The target is a BON domain-containing protein from Actinomycetota.

Target sequence: MSDMANTAIDDRASAERVREHADELRAAAHEIGVTDVRLLDNGVVVVHSDDPGYRHVIALVGRARDIVGSYVHVITDDVPAAVGAPPL

Starting nanobody and first reference, numbered sequentially: QVQLVESGGGVVQAGGSLRLSCAASGSTFSIYVMAWYRQAPGNVRRLVAAILSDDGITNYEDSVRGRFTISRDNAENTVSLQMNSLKPEDTAIYYCNVTLISRDPYEALESWGQGTQVTVSS

Predicted starting complex, target first:
């Protein structure tokens, strides 16, 4: 299951590509209403969101695609996989 | 074009359990969020539970936390809601919702099921 999700998104942005756009991504996150934006070594962006339906996360995925030029996977900070992600 | 088929609703006594199921079918797409919403008569449709992609990240409305469990079947694009310790206030039409990410064009698309009735009697 988890391996399928990560590998099924083959054109996912690298952590390096995400970092190149850090200022724009932080600004987009602020506009959407998510906070505490972080980045894992595998290019996954971690955010804090109080939206239980993940609508803000979905919005950020769309904005990040436009900013970075490729798919950016976004998760929330309430799972073990998010532990220790440094600030973007 | 995603089609959603819900099942598992019905009538149950307070304290009982039900398991709702929703199968998503269609051609090429990546499902990002699967969720259950509910609507009691005279009220707005409200989120019950959501599961974010294949990562297993979940969220719940406060009133169901600890009683309901959302889960996703990895092979079948099926989301389920296990509802335990049911109360009369859980009576509602339950709707399956999915959000998918299309890759060409890149966009998020939302789809809803037609709903399944859950009635919890005292």
């Amino acid at each position: 299951m988890s391996d399928m999700a990560n590998t099924a998104i083959d054109d996912r942005a690298s952590a390096e590509r995400v970092r190149e756009h850090a200022d724009e991504l932080r600004a987009a996150a602020h506009e959407i209403g998510v906070t505490d934006v972080r980045l894992l070594d595998n290019g996954v962006v971690v955010v804090h969101s109080d939206d239980p339906g993940y609508r803000h996360v979905i919005a950020l995925v769309g904005r990040a695609r436009d900013i970075v030029g490729s798919y950016v996977h976004v998760i929330t900070d309430d799972v073990p996989a998010a532990v220790g992600a440094p600030p973007l | 074009q995603v089609q959603l088929v819900e099942s598992g609703g019905g009538v149950v006594q307070a304290g009982g359990s039900l398991r709702l199921s929703c199968a998503a079918s269609g051609s090429t797409f990546s499902i990002y969020v699967m969720a259950w919403y509910r609507q009691a008569p005279g009220n707005v449709r409200r989120l019950v539970a959501a599961i974010l992609s294949d990562d297993g990240i979940t969220n719940y409305e406060d009133s169901v936390r600890g009683r309901f469990t959302i889960s996703r079947d990895n092979a079948e694009n099926t989301v389920s809601l296990q509802m335990n310790s049911l109360k009369p206030e859980d009576t509602a039409i339950y709707y399956c919702n999915v959000t998918l990410i299309s890759r060409d064009p890149y966009e998020a698309l939302e789809s809803w099921g037609q709903g399944t009735q859950v009635t919890v009697s005292s």

All structures and outcomes here are computed predictions, not laboratory measurements.

## Step 1: Position 99

Problem: The binder's Thr99, in CDR3, has no known contacts because the starting design cannot be placed reliably on the target. With proline in place of Thr99, does the binder fare better or worse than the reference?

Solution: Worse, by prediction, and the placement stays uncertain. Proline restricts the backbone, but no contacts explain the loss.

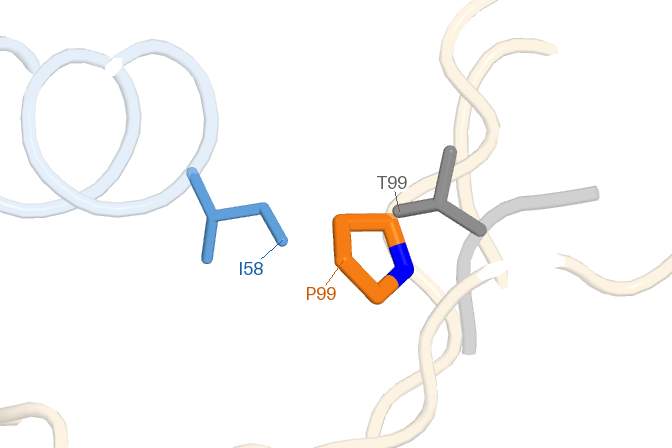
Proline in place of Thr99 near target Ile58, with the old binder overlaid on the new pose (old side chain gray, new orange, target blue). Throughout, dashed lines are the polar contacts of just the one model drawn; the text goes by what most predictions agree on, which may be fewer bonds.

## Step 2: Positions 59 and 106

Problem: Would phenylalanine in place of both Asn59 (CDR2) and Tyr106 (CDR3), neither with known partners, hurt binding?

Solution: Yes, it is predicted to hurt. Both changes remove polar groups, but their effects cannot be separated.

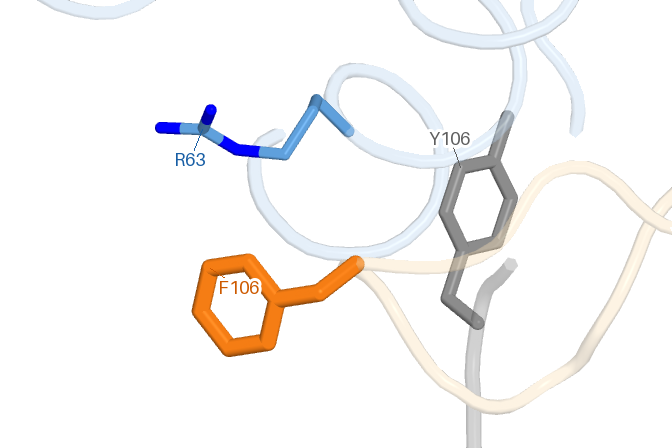
Phenylalanine in place of Tyr106 near target Arg63, old binder overlaid.

## Step 3: Positions 29 and 57

Problem: With serine in place of Phe29 (CDR1) and arginine in place of Ile57 (CDR2), both without established contacts, does the binder hold on more tightly?

Solution: Seemingly not; its predicted grip loosens. Two hydrophobic side chains go at once, and no trustworthy pose shows which matters.

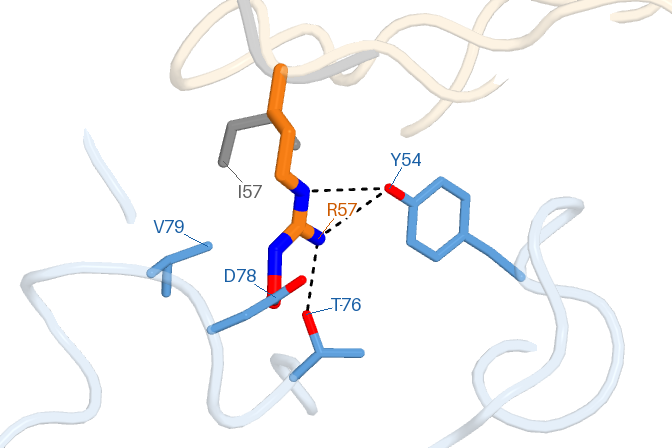
Arginine in place of Ile57 near target Tyr54 and Asp78, old binder overlaid.

## Step 4: Position 32

Problem: Tyr32, in CDR1, has no known partner. Is the binder better or worse with glutamate in its place?

Solution: Worse, as modelled. An aromatic ring gives way to a negative charge, and the binder remains unplaced.

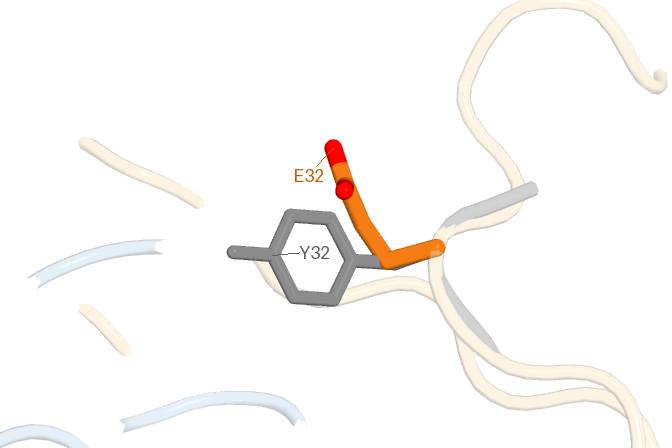
Glutamate in place of Tyr32, old binder overlaid, with no target residue close enough to draw.

## Step 5: Position 59

Problem: Would aspartate in place of CDR2's Asn59, whose contacts are unknown, weaken binding?

Solution: Yes, it is predicted to weaken. Aspartate keeps the shape but trades a hydrogen bond donor for a charge; whether that is the cause is unclear.

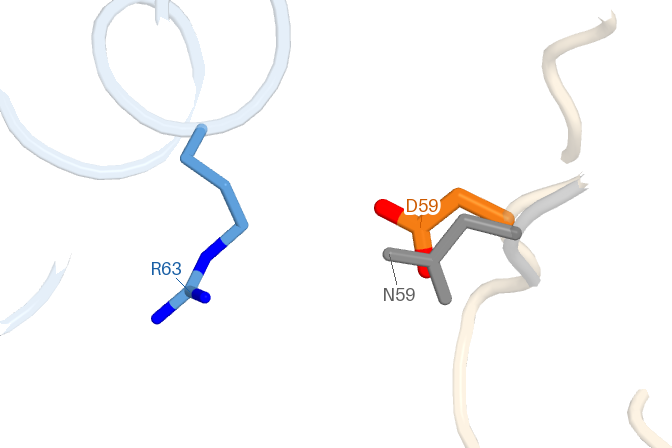
Aspartate in place of Asn59 near target Arg63, old binder overlaid.

## Step 6: Positions 57 and 106

Problem: Does valine in place of Ile57 (CDR2), with arginine in place of Tyr106 (CDR3), tighten the hold? Neither original has known contacts.

Solution: Apparently not; the computed hold slackens. No dependable pose emerges, and neither change can be blamed alone.

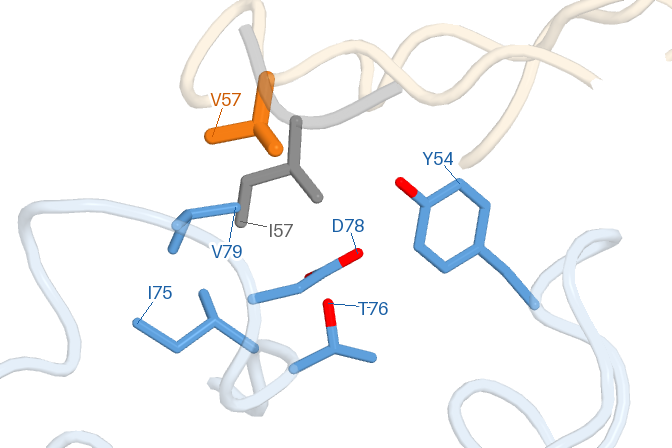
Valine in place of Ile57 near target Tyr54 and Val79.

## Step 7: Position 52

Problem: Leu52, in CDR2, has no assigned partner. With aspartate in its place, does the nanobody bind better or worse?

Solution: Worse, in the prediction. Burying a charge can be costly, though no reliable structure shows that happening here.

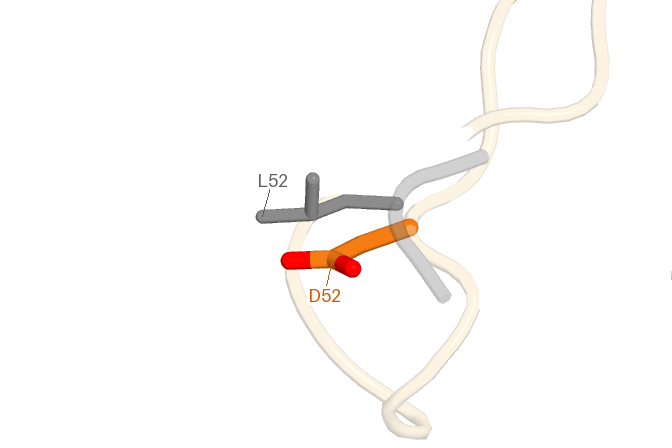
Aspartate in place of Leu52, old binder overlaid, with no target residue close enough to draw.

## Step 8: Position 59

Problem: Would isoleucine in place of Asn59, still without known contacts in CDR2, harm binding?

Solution: Yes, harm is expected. The pose stays unresolved, but a hydrophobic side chain, like a charged one, fares worse than the amide.

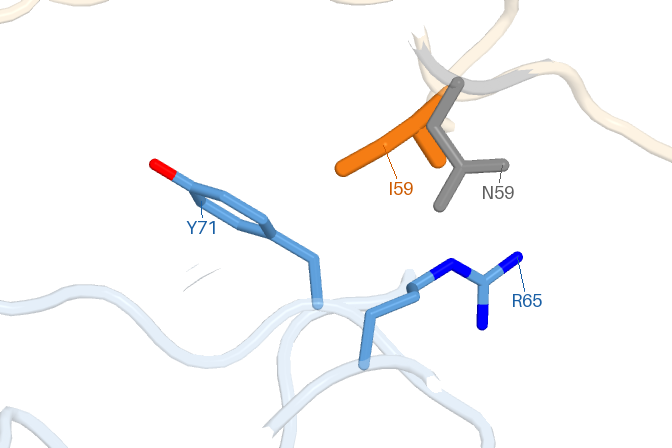
Isoleucine in place of Asn59 near target Arg65 and Tyr71, old binder overlaid.

## Step 9: Positions 32 and 106

Problem: Is the grip firmer with tryptophan in place of Tyr32 (CDR1) and serine in place of Tyr106 (CDR3), two residues without known partners?

Solution: Seemingly not; it is modelled as looser. One side chain grows and one shrinks, with no credible contacts to explain the result. The starting design remains the reference.

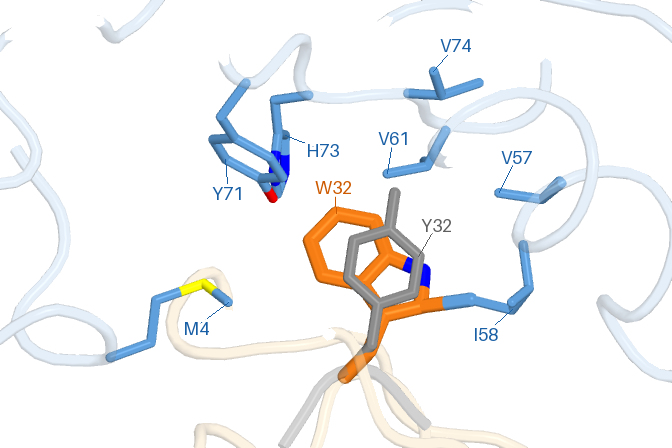
Tryptophan in place of Tyr32 near target Val57, Val61 and His73.

## Step 10: Positions 52 and 57

Problem: Is binding better or worse with isoleucine in place of Leu52 and glycine in place of Ile57, both in CDR2 and without known contacts?

Solution: Far better, by prediction, and this becomes the reference. The binder now has a credible pose: Ile52 rests against the target's Tyr54, and the backbone of Gly57 hydrogen bonds to that same tyrosine. Isoleucine plausibly suits the ring while glycine lets the loop draw close, though this step cannot divide the credit.

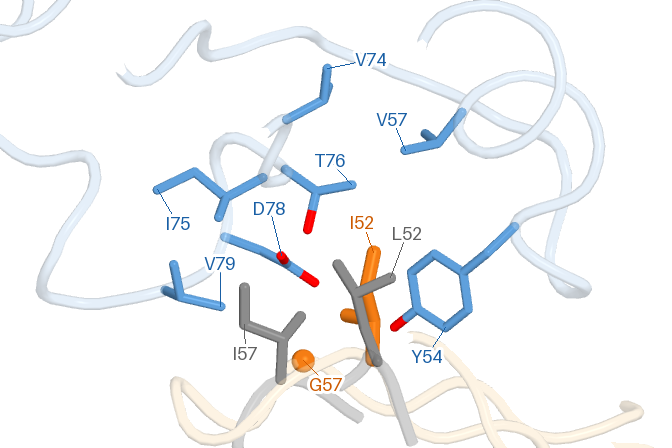
Isoleucine in place of Leu52 and glycine in place of Ile57, near target Tyr54 and Val57.

## Step 11: Position 55

Problem: Asp55, in CDR2, lies against the target's Val79. Would histidine in its place hurt?

Solution: Yes, predicted binding suffers. His55 touches target Ile75 as well as Val79, but the pose shifts: the binder's Tyr32 loses target Val57, and its framework Leu47 loses target Gly53. The larger ring seems to gain local contact at the expense of the wider fit.

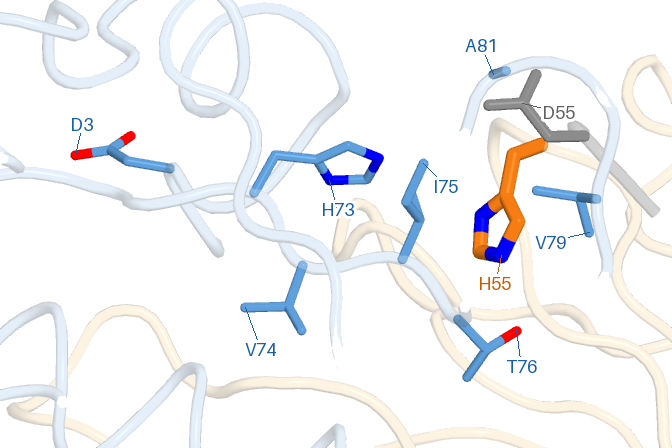
Histidine in place of Asp55 near target Ile75 and Val79.

## Step 12: Position 53

Problem: Ser53, in CDR2, only grazes the target's His73. Does methionine in its place hold the target more tightly?

Solution: Seemingly not; the predicted grip is far weaker, and the binder can no longer be placed reliably. A light contact need not mean spare room, and methionine may simply be too long.

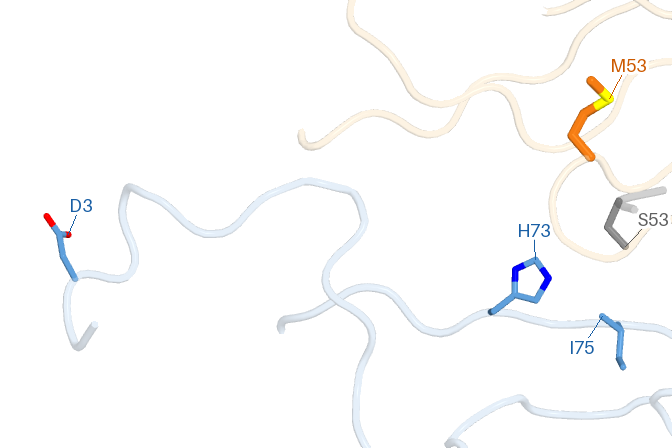
Methionine in place of Ser53 near target Asp3, His73 and Ile75.

## Step 13: Position 105

Problem: Pro105, in CDR3, just brushes the target's Arg65. With glycine in its place, does the design bind better or worse than the reference?

Solution: Better, as computed, and the change joins the reference. Gly105 makes only faint contact with target Ile9, Arg65 and Tyr71. Nearby, however, the binder's Ile101 now meets target Ile9, and its Arg103 settles against target Asp10 with a hydrogen bond between their backbones. Removing the rigid proline probably frees the loop to reach them.

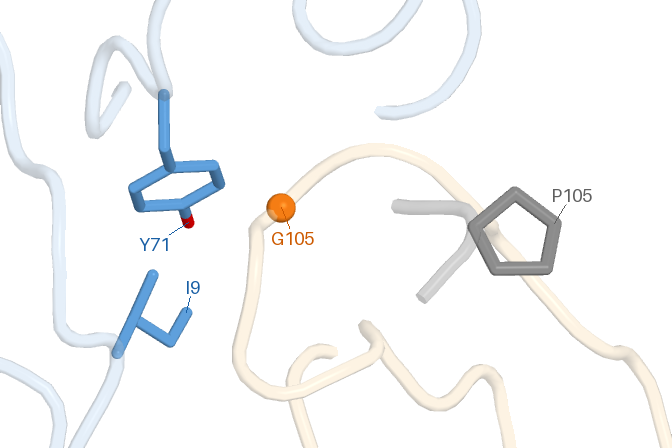
Glycine in place of Pro105 near target Ile9 and Tyr71, old binder overlaid.

## Step 14: Position 59

Problem: CDR2's Asn59 now sits against the target's Pro52 and hydrogen bonds to its backbone and to target Tyr54. Would valine in place of Asn59 hurt?

Solution: Yes, it is predicted to hurt badly, and the pose becomes uncertain. Valine's side chain can make neither hydrogen bond. A need for the amide would also fit the earlier results with aspartate, isoleucine and phenylalanine, though those lacked reliable poses and phenylalanine came with another change.

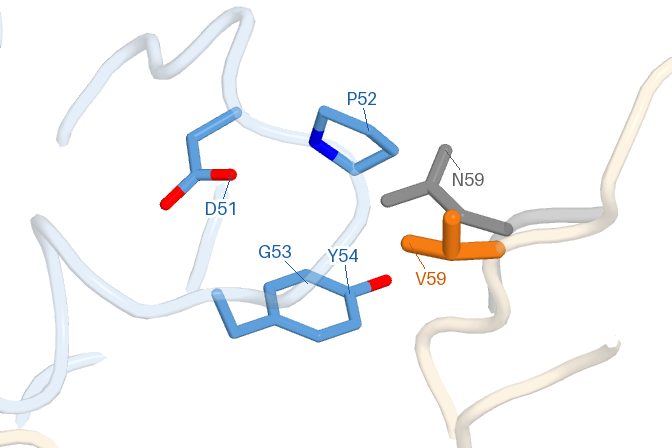
Valine in place of Asn59, overlaid on the earlier design's pose near target Pro52 and Tyr54.

## Step 15: Position 57

Problem: Gly57, in CDR2, hydrogen bonds through its backbone to the target's Tyr54. Does serine in its place strengthen the hold?

Solution: Apparently not; the modelled hold weakens sharply and no dependable pose remains. Even a small side chain may crowd the target or disfavor a backbone shape open to glycine. That fits the poor showing of designs with isoleucine, valine or arginine here.

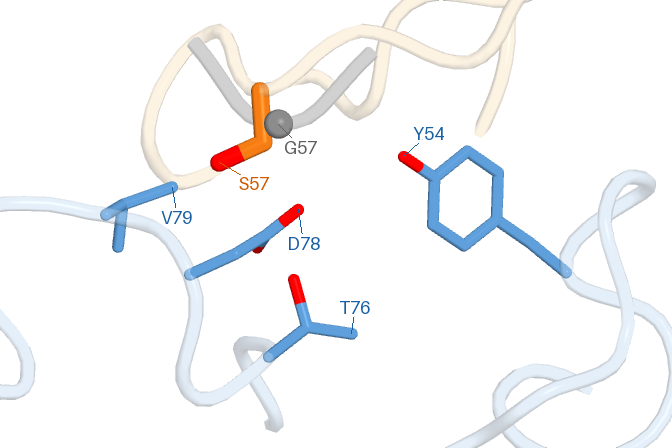
Serine in place of Gly57, overlaid on the earlier design's pose near target Tyr54 and Asp78.

## Step 16: Position 108

Problem: Ala108, in CDR3, makes no consistent contact with the target. Is binding better or worse with isoleucine in its place?

Solution: Better, by prediction, and the change is kept. Ile108 reaches Val61 on a target helix, probably covering hydrophobic surface that alanine is too short to reach.

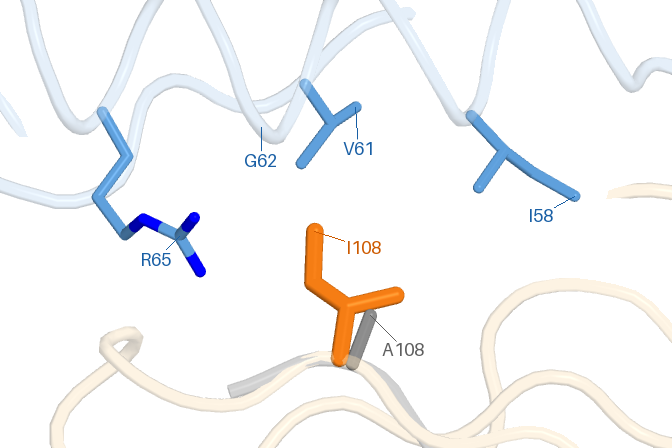
Isoleucine in place of Ala108 near target Ile58, Val61 and Arg65.

## What the target wants

The best design carries Ile52, Gly57, Gly105 and Ile108, and is predicted to bind far better than the start, with a confidently modelled interface.

Final sequence: QVQLVESGGGVVQAGGSLRLSCAASGSTFSIYVMAWYRQAPGNVRRLVAAIISDDGGTNYEDSVRGRFTISRDNAENTVSLQMNSLKPEDTAIYYCNVTLISRDGYEILESWGQGTQVTVSS

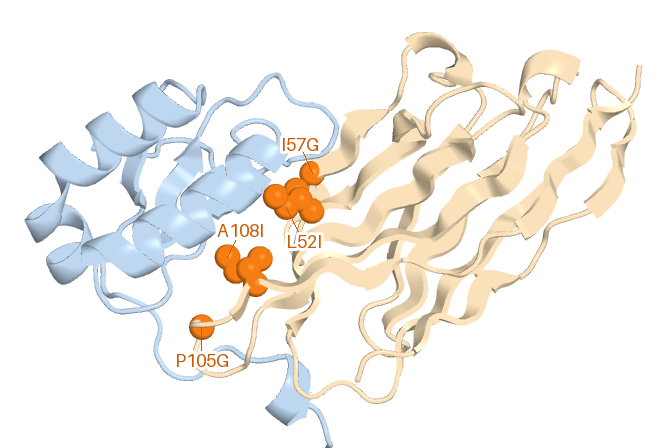
The final complex, target pale blue and binder pale orange, with changed side chains as orange spheres.

The predictions favor a close CDR2 fit around the target's Tyr54. The binder supplies hydrophobic contact from Ala50 and Ile52, backbone hydrogen bonds from Gly57 and Thr58, and an amide at Asn59 that also bonds to the backbone of target Pro52.

The target's helical Val57, Ile58 and Val61 appear to want nonpolar or aromatic surface, provided by the binder's Tyr32, Val33 and Ile108. In CDR3, flexible Gly105 seems to help Ile101 reach target Ile9 and Arg103 reach target Asp10, with which it forms a salt bridge in the final model. Tyr106 lies against target Arg65.

In the binder, the predictions argue against any side chain at 57, loss of the amide at 59, extra bulk at 53 or 55, and proline at 105. More tentatively, since those poses are uncertain, they disfavor negative charge at 32 or 52 and proline at 99.